# Tuning a minibinder against an Aminobacter porin

The target is a porin, or possibly one domain of it, from an unclassified Aminobacter: MVRGGVDVALGSIATGRVAVQYVNDEPGYYRAALGGSEWSVLAAVDIKATDTVAVNLVGAWYDDGPSGLVQREWEASVGLNWQPFGNNSLQIRPEITYVNNRDVDDNWGATLRFQRNF

The starting minibinder: FSLADFAILVKLGLQAAEIFKKLAKKSGSGSSVTIDIKIDEKTITVTVTYTKNGKEIPFSMQDLYEKFLDNN

Modelled complex:
Amino acid sequence: MVRGGVDVALGSIATGRVAVQYVNDEPGYYRAALGGSEWSVLAAVDIKATDTVAVNLVGAWYDDGPSGLVQREWEASVGLNWQPFGNNSLQIRPEITYVNNRDVDDNWGATLRFQRNF
Amino acid sequence: FSLADFAILVKLGLQAAEIFKKLAKKSGSGSSVTIDIKIDEKTITVTVTYTKNGKEIPFSMQDLYEKFLDNN
């Protein structure tokens, strides 16, 4: 896998990030994670909304892969990382994701993650 | 790790899954609700996911962010 990217400060509370990736490890872990695509562009904005809540905006674009049949074209999400104790010992992470597909119906989903780090 | 922390997180995940199941009933056929529990020496993670169409959603976008953007 080859990746290049940049981080840019967007004022005092936010960071913007963009990465471009190329993956050729068929059928590797990264190829599966990207849904079969070779080229992808990922972008994110991370906002420190409060001392205990961050807002995460993520977007991605994917090529149609070596098969030409990868349906996932782009997706976008909004999520939170809530750390009620002010540290990473407990993270509560809701997320909503919209997926645009090339030839089939679009999809969406919601995730709620509870993570306890010791 | 703590069995008490594990039990609390699983209980929270099951409650979230019940909420998502009610959403799935309103969305009709094809909807999916899943629970994923990961445990290692330092971490307990419970993830509950709803999808409108149960096919190939997704790798969490937050996971993509952490794996691909933060490891520049």
């Amino acid at each position: 896998m080859v990746r290049g990217g940049v981080d840019v400060a967007l004022g005092s509370i936010a960071t913007g990030r963009v990465a471009v990736q190329y993956v050729n490890d068929e059928p590797g872990y990264y190829r599966a994670a990207l849904g079969g695509s070779e080229w992808s562009v990922l972008a994110a904005v991370d906002i420190k909304a409060t001392d205990t809540v961050a807002v995460n905006l993520v977007g991605a674009w994917y090529d149609d892969g070596p098969s030409g049949l990868v349906q996932r074209e782009w997706e976008a999400s909004v999520g939170l990382n809530w750390q009620p104790f002010g540290n990473n010992s407990l993270q509560i992470r809701p997320e909503i994701t919209y997926v645009n597909n090339r030839d089939v119906d679009d999809n969406w989903g919601a995730t709620l993650r509870f993570q306890r780090n010791f | 790790f703590s069995l008490a922390d594990f039990a609390i997180l699983v209980k929270l995940g099951l409650q979230a899954a019940e909420i998502f199941k009610k959403l799935a009933k309103k969305s009709g056929s094809g909807s999916s609700v899943t629970i994923d529990i990961k445990i290692d020496e330092k971490t307990i993670t419970v993830t509950v996911t709803y999808t409108k169409n149960g096919k190939e959603i997704p790798f969490s976008m937050q996971d993509l962010y952490e794996k691909f953007l933060d490891n520049n």

Every structure and binding outcome here is a computer prediction, not a measurement.

## Round 1: Lys42→Phe and Phe68→Tyr

Lys42, on the binder's second strand, pairs backbones with target Phe118, while Phe68, on its second helix, rests against target Arg3, Gln21, Tyr30 and Leu42. Together the swaps are computed to be strongly unfavorable. Phe42 keeps the pairing, and Tyr68 leaves Tyr30 and hydrogen-bonds to target Ser40. Neither swap can be blamed alone, and the starting design remains the parent, the best design so far.

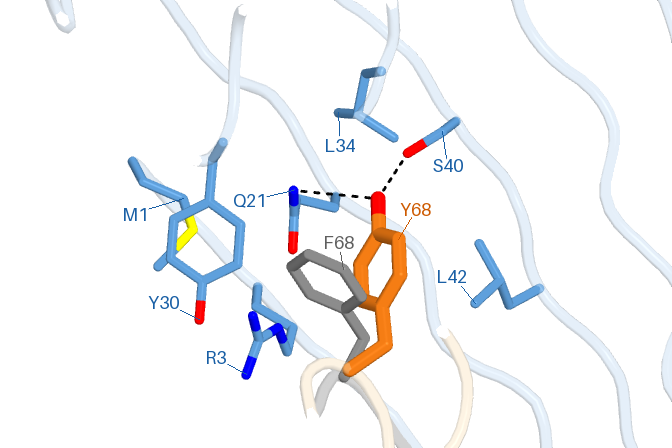
Phe68→Tyr, with the old side chain gray, the new one orange, and target residues including Tyr30 and Ser40 blue. These views use one predicted model apiece and draw its polar contacts as dashes; the description keeps to bonds found in a majority of the models.

## Round 2: Tyr50→Met and Tyr65→Phe

The binder's second-strand Tyr50 lies against target Trp108, and its second-helix Tyr65 hydrogen-bonds to target Arg17. This pair is computed to be unfavorable. Met50 keeps its predecessor's contacts, while Phe65 loses Arg17 and sits on target Leu42, Ala43, Ala44 and Val58. The missing hydroxyl may matter, though its effect is not isolated.

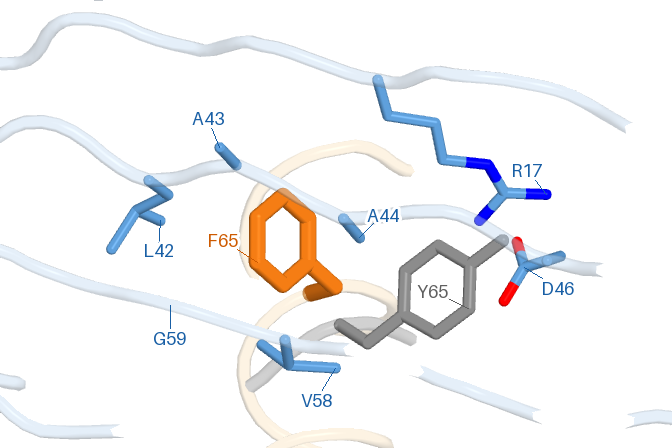
Tyr65→Phe among target Arg17, Leu42, Ala44 and Val58.

## Round 3: Lys42→Arg

Binder Lys42 meets target Phe118 only through its backbone. Arginine is computed to be about neutral, so the parent stays. It adds a hydrogen bond to Phe118's backbone, but probably acts much like the positively charged lysine.

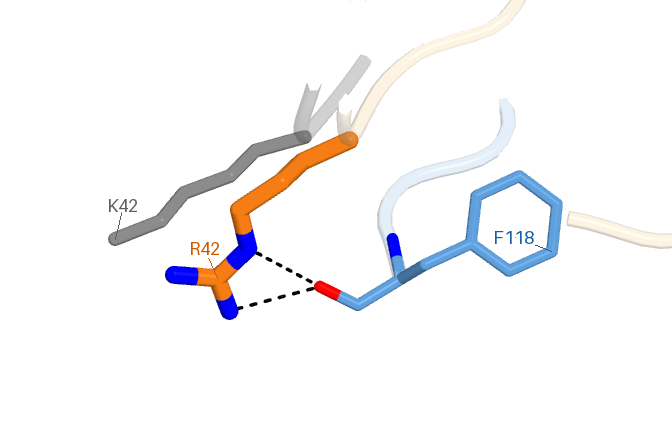
Lys42→Arg beside target Phe118.

## Round 4: Lys42→Asp

The same backbone partner of target Phe118 now turns negative, a change computed to be strongly unfavorable. The pairing survives, but contacts slip elsewhere, including binder Asp5's packing against target Arg116. Aspartate suits strands poorly and may also be repelled by the target chain's terminal carboxylate.

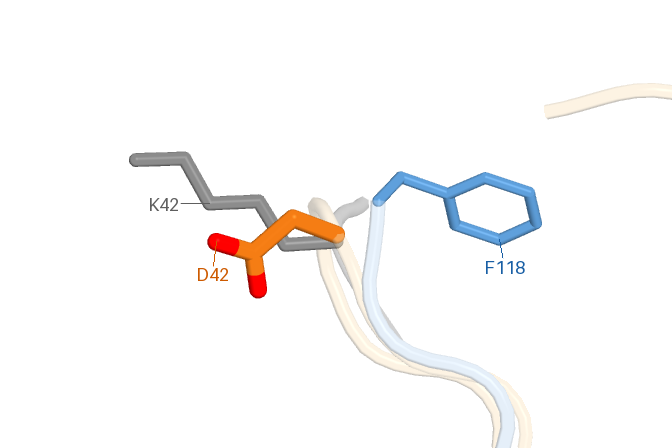
Lys42→Asp beside target Phe118.

## Round 5: Thr45→Ile and Asp70→Lys

Thr45, in the binder's second strand, touches target Arg113, and Asp70, in its tail, forms a salt bridge with target Arg17. The combination is computed to be favorable and becomes the parent. Ile45 reaches target Gln115 as well as Arg113, while Lys70 finds no lasting partner. A larger, strand-friendly side chain may explain the gain, but either swap could contribute.

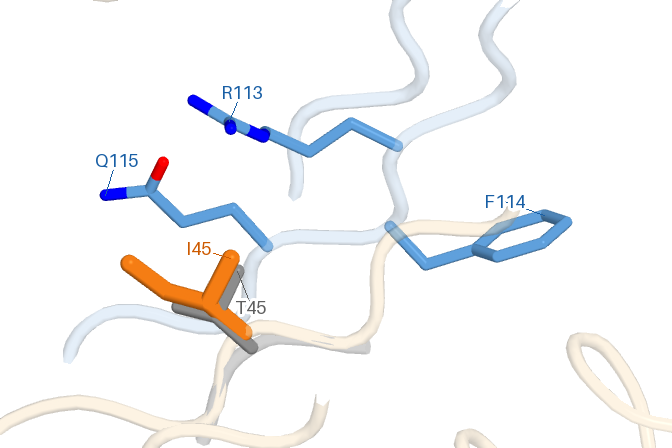
Thr45→Ile across from target Arg113, Phe114 and Gln115.

## Round 6: Val48→Ile

Further along that strand, Val48 pairs backbones with target Leu112. Isoleucine here is computed to be unfavorable. It keeps the pairing and reaches target Phe114, but binder Leu9 loses that ring, and Ser2 and Asp5 lose packing too. The extra bulk may nudge the first helix away.

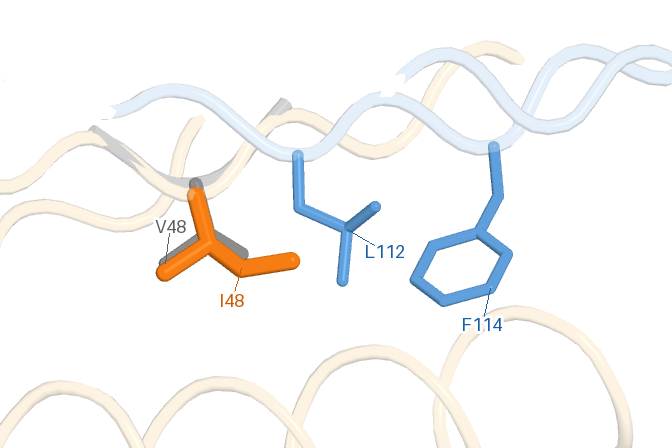
Val48→Ile near target Leu112 and Phe114.

## Round 7: Phe20→Val

Phe20, on the binder's first helix, leans on target Ala110. Shrinking it is computed to be highly unfavorable. Val20 has no stable contact with the target, and binder Ala16 settles onto target Phe114, suggesting that the helix shifts without the ring.

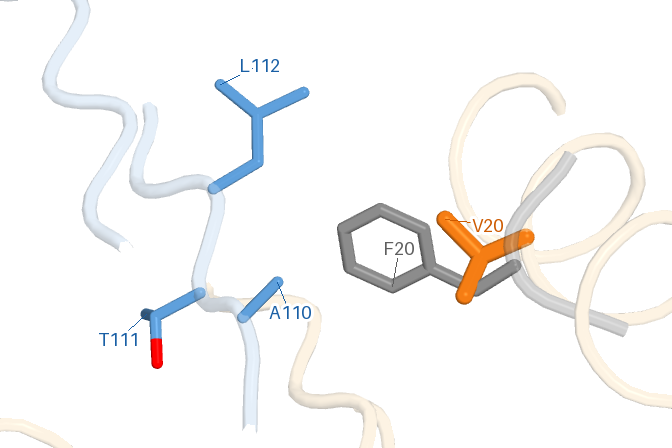
Phe20→Val facing target Ala110, Thr111 and Leu112.

## Round 8: Phe20→Tyr

The binder ring that touches target Ala110 now gains a hydroxyl. This too is computed to be strongly unfavorable. Tyr20 still touches Ala110, and binder Glu56 loses a backbone hydrogen bond to target Asn107. That hardly explains so large a drop; perhaps the hydroxyl is costly to bury.

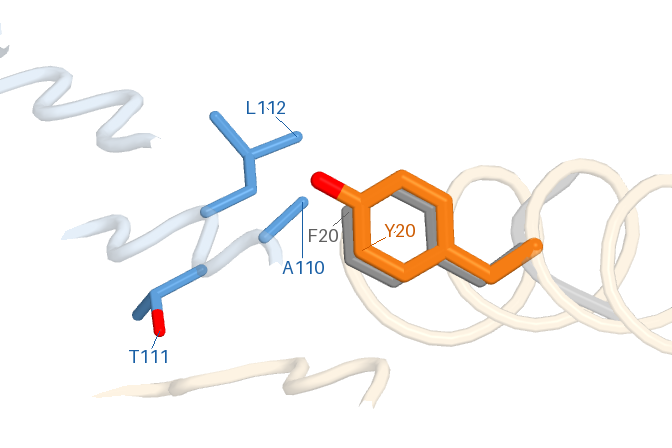
Phe20→Tyr facing target Ala110, Thr111 and Leu112.

## Round 9: Met61→Ile and Glu66→Val

In the binder's second helix, Met61 nestles among target Val58, Gly59, Glu75, Ala76, Ser77 and Thr97, and Glu66 forms a salt bridge with target Arg93. The result is computed to be very unfavorable. Ile61 misses Ala76 and Thr97, and the bridge disappears. Both new residues also branch near the backbone, which may weaken the helix.

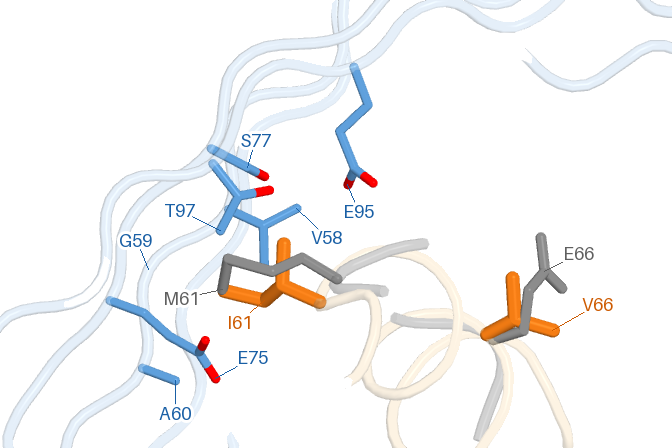
Met61→Ile and Glu66→Val, with target residues including Val58, Glu75 and Thr97.

## Round 10: Phe1→Pro and Lys42→Asp

The binder's first residue, Phe1, lies against target Phe118, the backbone partner of binder Lys42. Changing both is computed to be strongly unfavorable. Both contacts persist, but binder Ser2 and Asp5 lose packing. Given round 4, aspartate could account for the drop, leaving proline's effect unknown.

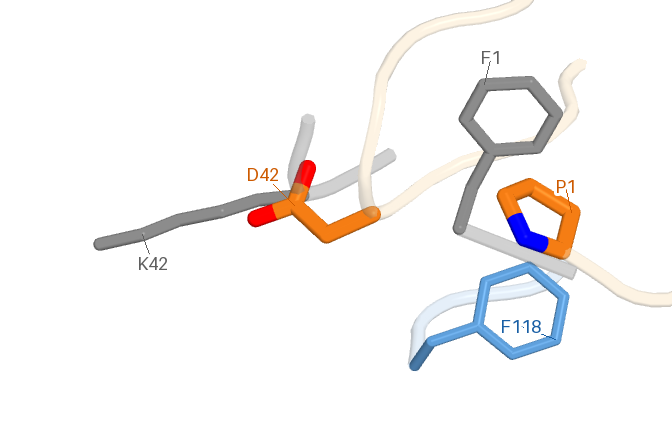
Lys42→Asp and Phe1→Pro around target Phe118.

## Round 11: Ala16→Phe

Ala16, on the binder's first helix, only grazes target Leu112 and Phe114. A ring there is computed to be unfavorable. Phe16 engages both, yet binder Phe20 comes off target Ala110, so the new packing seems to displace the old.

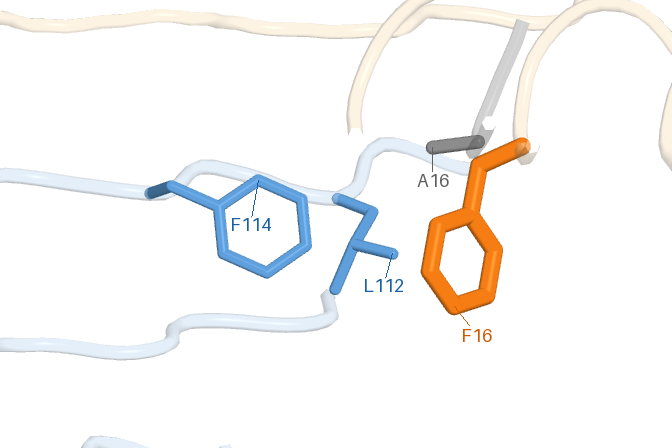
Ala16→Phe over target Leu112 and Phe114.

## Round 12: Lys67→Phe

From the binder's second helix, Lys67 lies along target Tyr29 and Tyr30 and hydrogen-bonds to Tyr29. The swap is computed to be unfavorable. Phe67 touches both tyrosines and its backbone bonds to target Arg3, but the Tyr29 bond goes and binder Phe68 loses Tyr30. The neighboring rings may compete for space.

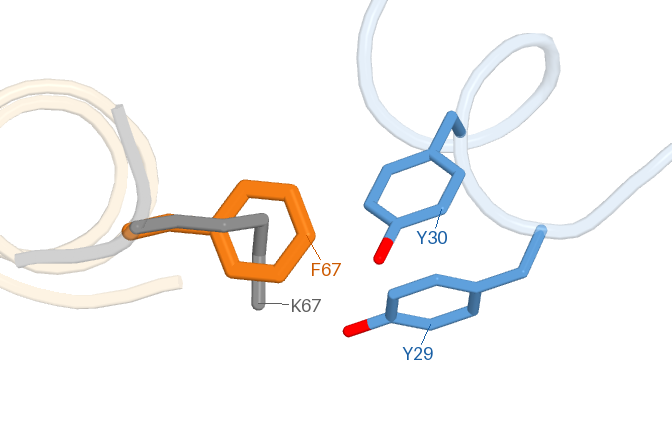
Lys67→Phe against target Tyr29 and Tyr30.

## Round 13: Tyr50→Ala

Binder Tyr50 covers target Trp108 and pairs backbones with target Ala110. Trimming it is computed to be strongly unfavorable. Ala50 keeps only the pairing, and binder Glu56 loses its bonds to target Asn101 and Asn107. This end of the strand probably needs side-chain bulk against Trp108.

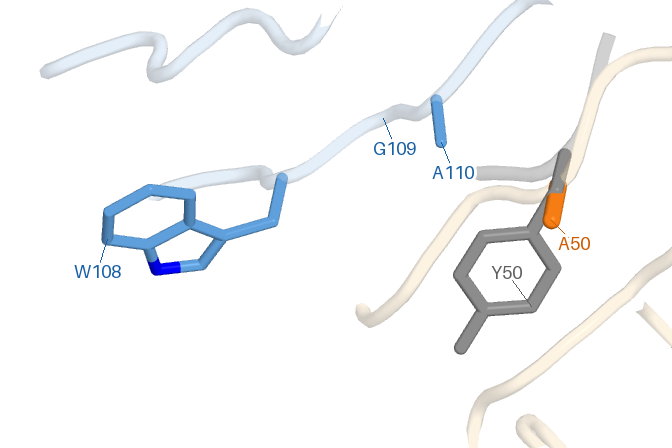
Tyr50→Ala alongside target Trp108, Gly109 and Ala110.

## Round 14: Ala16→Lys and Leu23→Met

Both positions are on the binder's first helix, where Ala16 brushes target Leu112 and Phe114 and Leu23 has no regular target partner. The pair is computed to be highly unfavorable. The binder cannot be placed reliably, so its contacts are unknown. Forcing a charge against a greasy patch is one plausible cause.

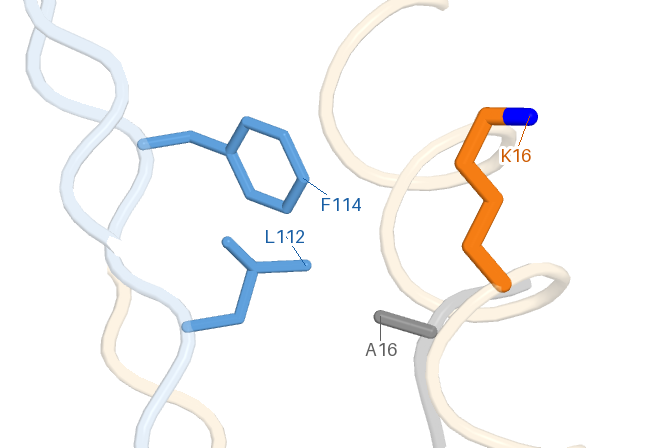
Ala16→Lys, laid onto the parent's pose, near target Leu112 and Phe114.

## Round 15: Pro58→Tyr

Pro58, in the loop before the binder's second helix, touches target Val99. Tyrosine is computed to be very unfavorable here. It makes no lasting target contact, and binder Asn53 loses its backbone bond to target Asn107. Proline's rigidity may hold the loop in shape.

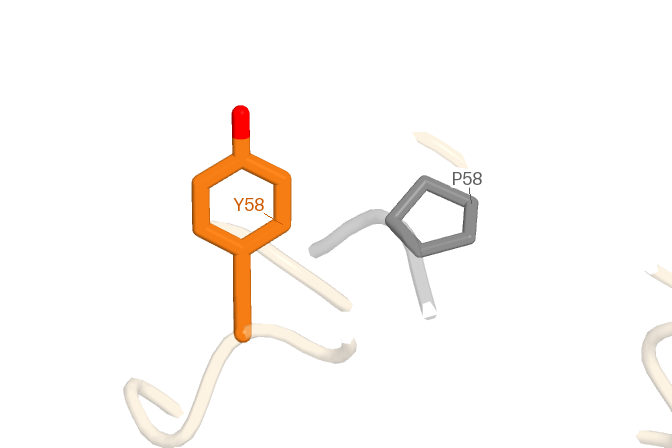
Pro58→Tyr, with the parent laid onto the new pose and no target residue close enough to draw.

## Round 16: Ile45→Val

Binder Ile45 spans target Arg113 and Gln115. The computed outcome is essentially unchanged, and the parent keeps isoleucine. Valine touches the same residues, suggesting that either branched hydrophobic side chain serves.

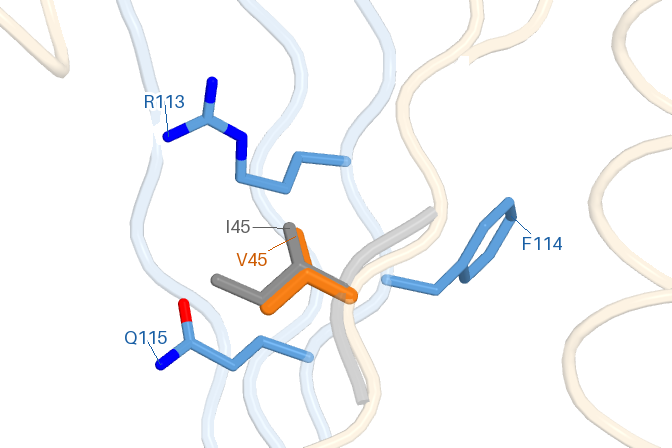
Ile45→Val across from target Arg113, Phe114 and Gln115.

## Round 17: Leu12→Ala

Leu12, on the binder's first helix, rests on target Phe114. Alanine is computed to be roughly neutral and is not carried forward. It still reaches Phe114, so leucine's length appears dispensable.

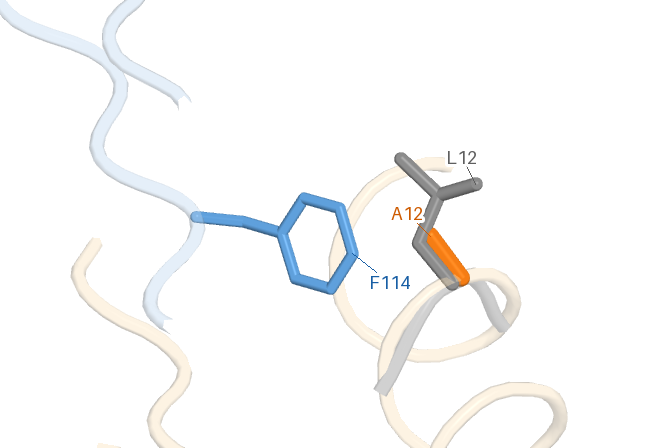
Leu12→Ala next to target Phe114.

## Round 18: Thr47→Asp

Thr47, midway along the binder's second strand, touches and hydrogen-bonds to target Arg113. Aspartate is computed to be favorable, giving a new parent. Asp47 forms a salt bridge with Arg113 and touches target Thr111. Binder Thr49 also bonds to Thr111, and binder Glu56 bridges to target Arg72. The new charge pairs likely outweigh binder Lys38 coming close to the similarly positive Arg113.

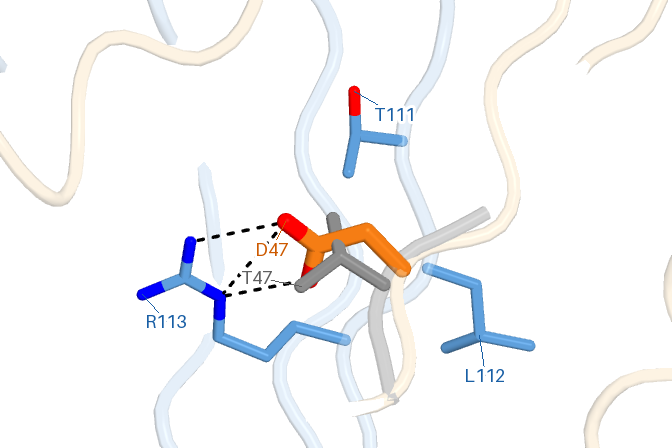
Thr47→Asp opposite target Thr111, Leu112 and Arg113.

## What this target wants

The best design carries Thr45→Ile, Thr47→Asp and Asp70→Lys, and is computed to be far more favorable than the start: FSLADFAILVKLGLQAAEIFKKLAKKSGSGSSVTIDIKIDEKTIIVDVTYTKNGKEIPFSMQDLYEKFLKNN

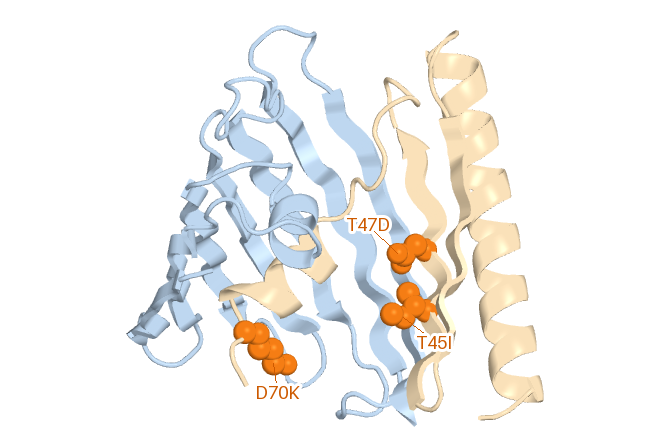
The final complex, with the target pale blue, the binder pale orange, and side chains that differ from the start as orange spheres.

The predictions favor a binder strand, from Lys42 to Tyr50, paired with the target's last strand. Along it, they prefer lysine or arginine at 42, isoleucine or valine at 45, aspartate at 47 facing target Arg113, valine over isoleucine at 48, and a large side chain at 50 against target Trp108. Charge depends on place: aspartate helps at 47, where it has a positive partner, and costs heavily at 42.

Elsewhere on the binder, they favor phenylalanine at 20, a small residue at 16, proline at 58 and lysine at 67, while position 12 tolerates trimming. Met61, Tyr65, Glu66 and Phe68 hold the second helix against the target and seem worth keeping, though each is changed only in a double swap.

The predictions argue against hollowing out the aromatic contacts at 20 and 50, adding a hydroxyl at 20, or adding bulk at 16, 48 or 67, where a new contact comes with the loss of existing ones.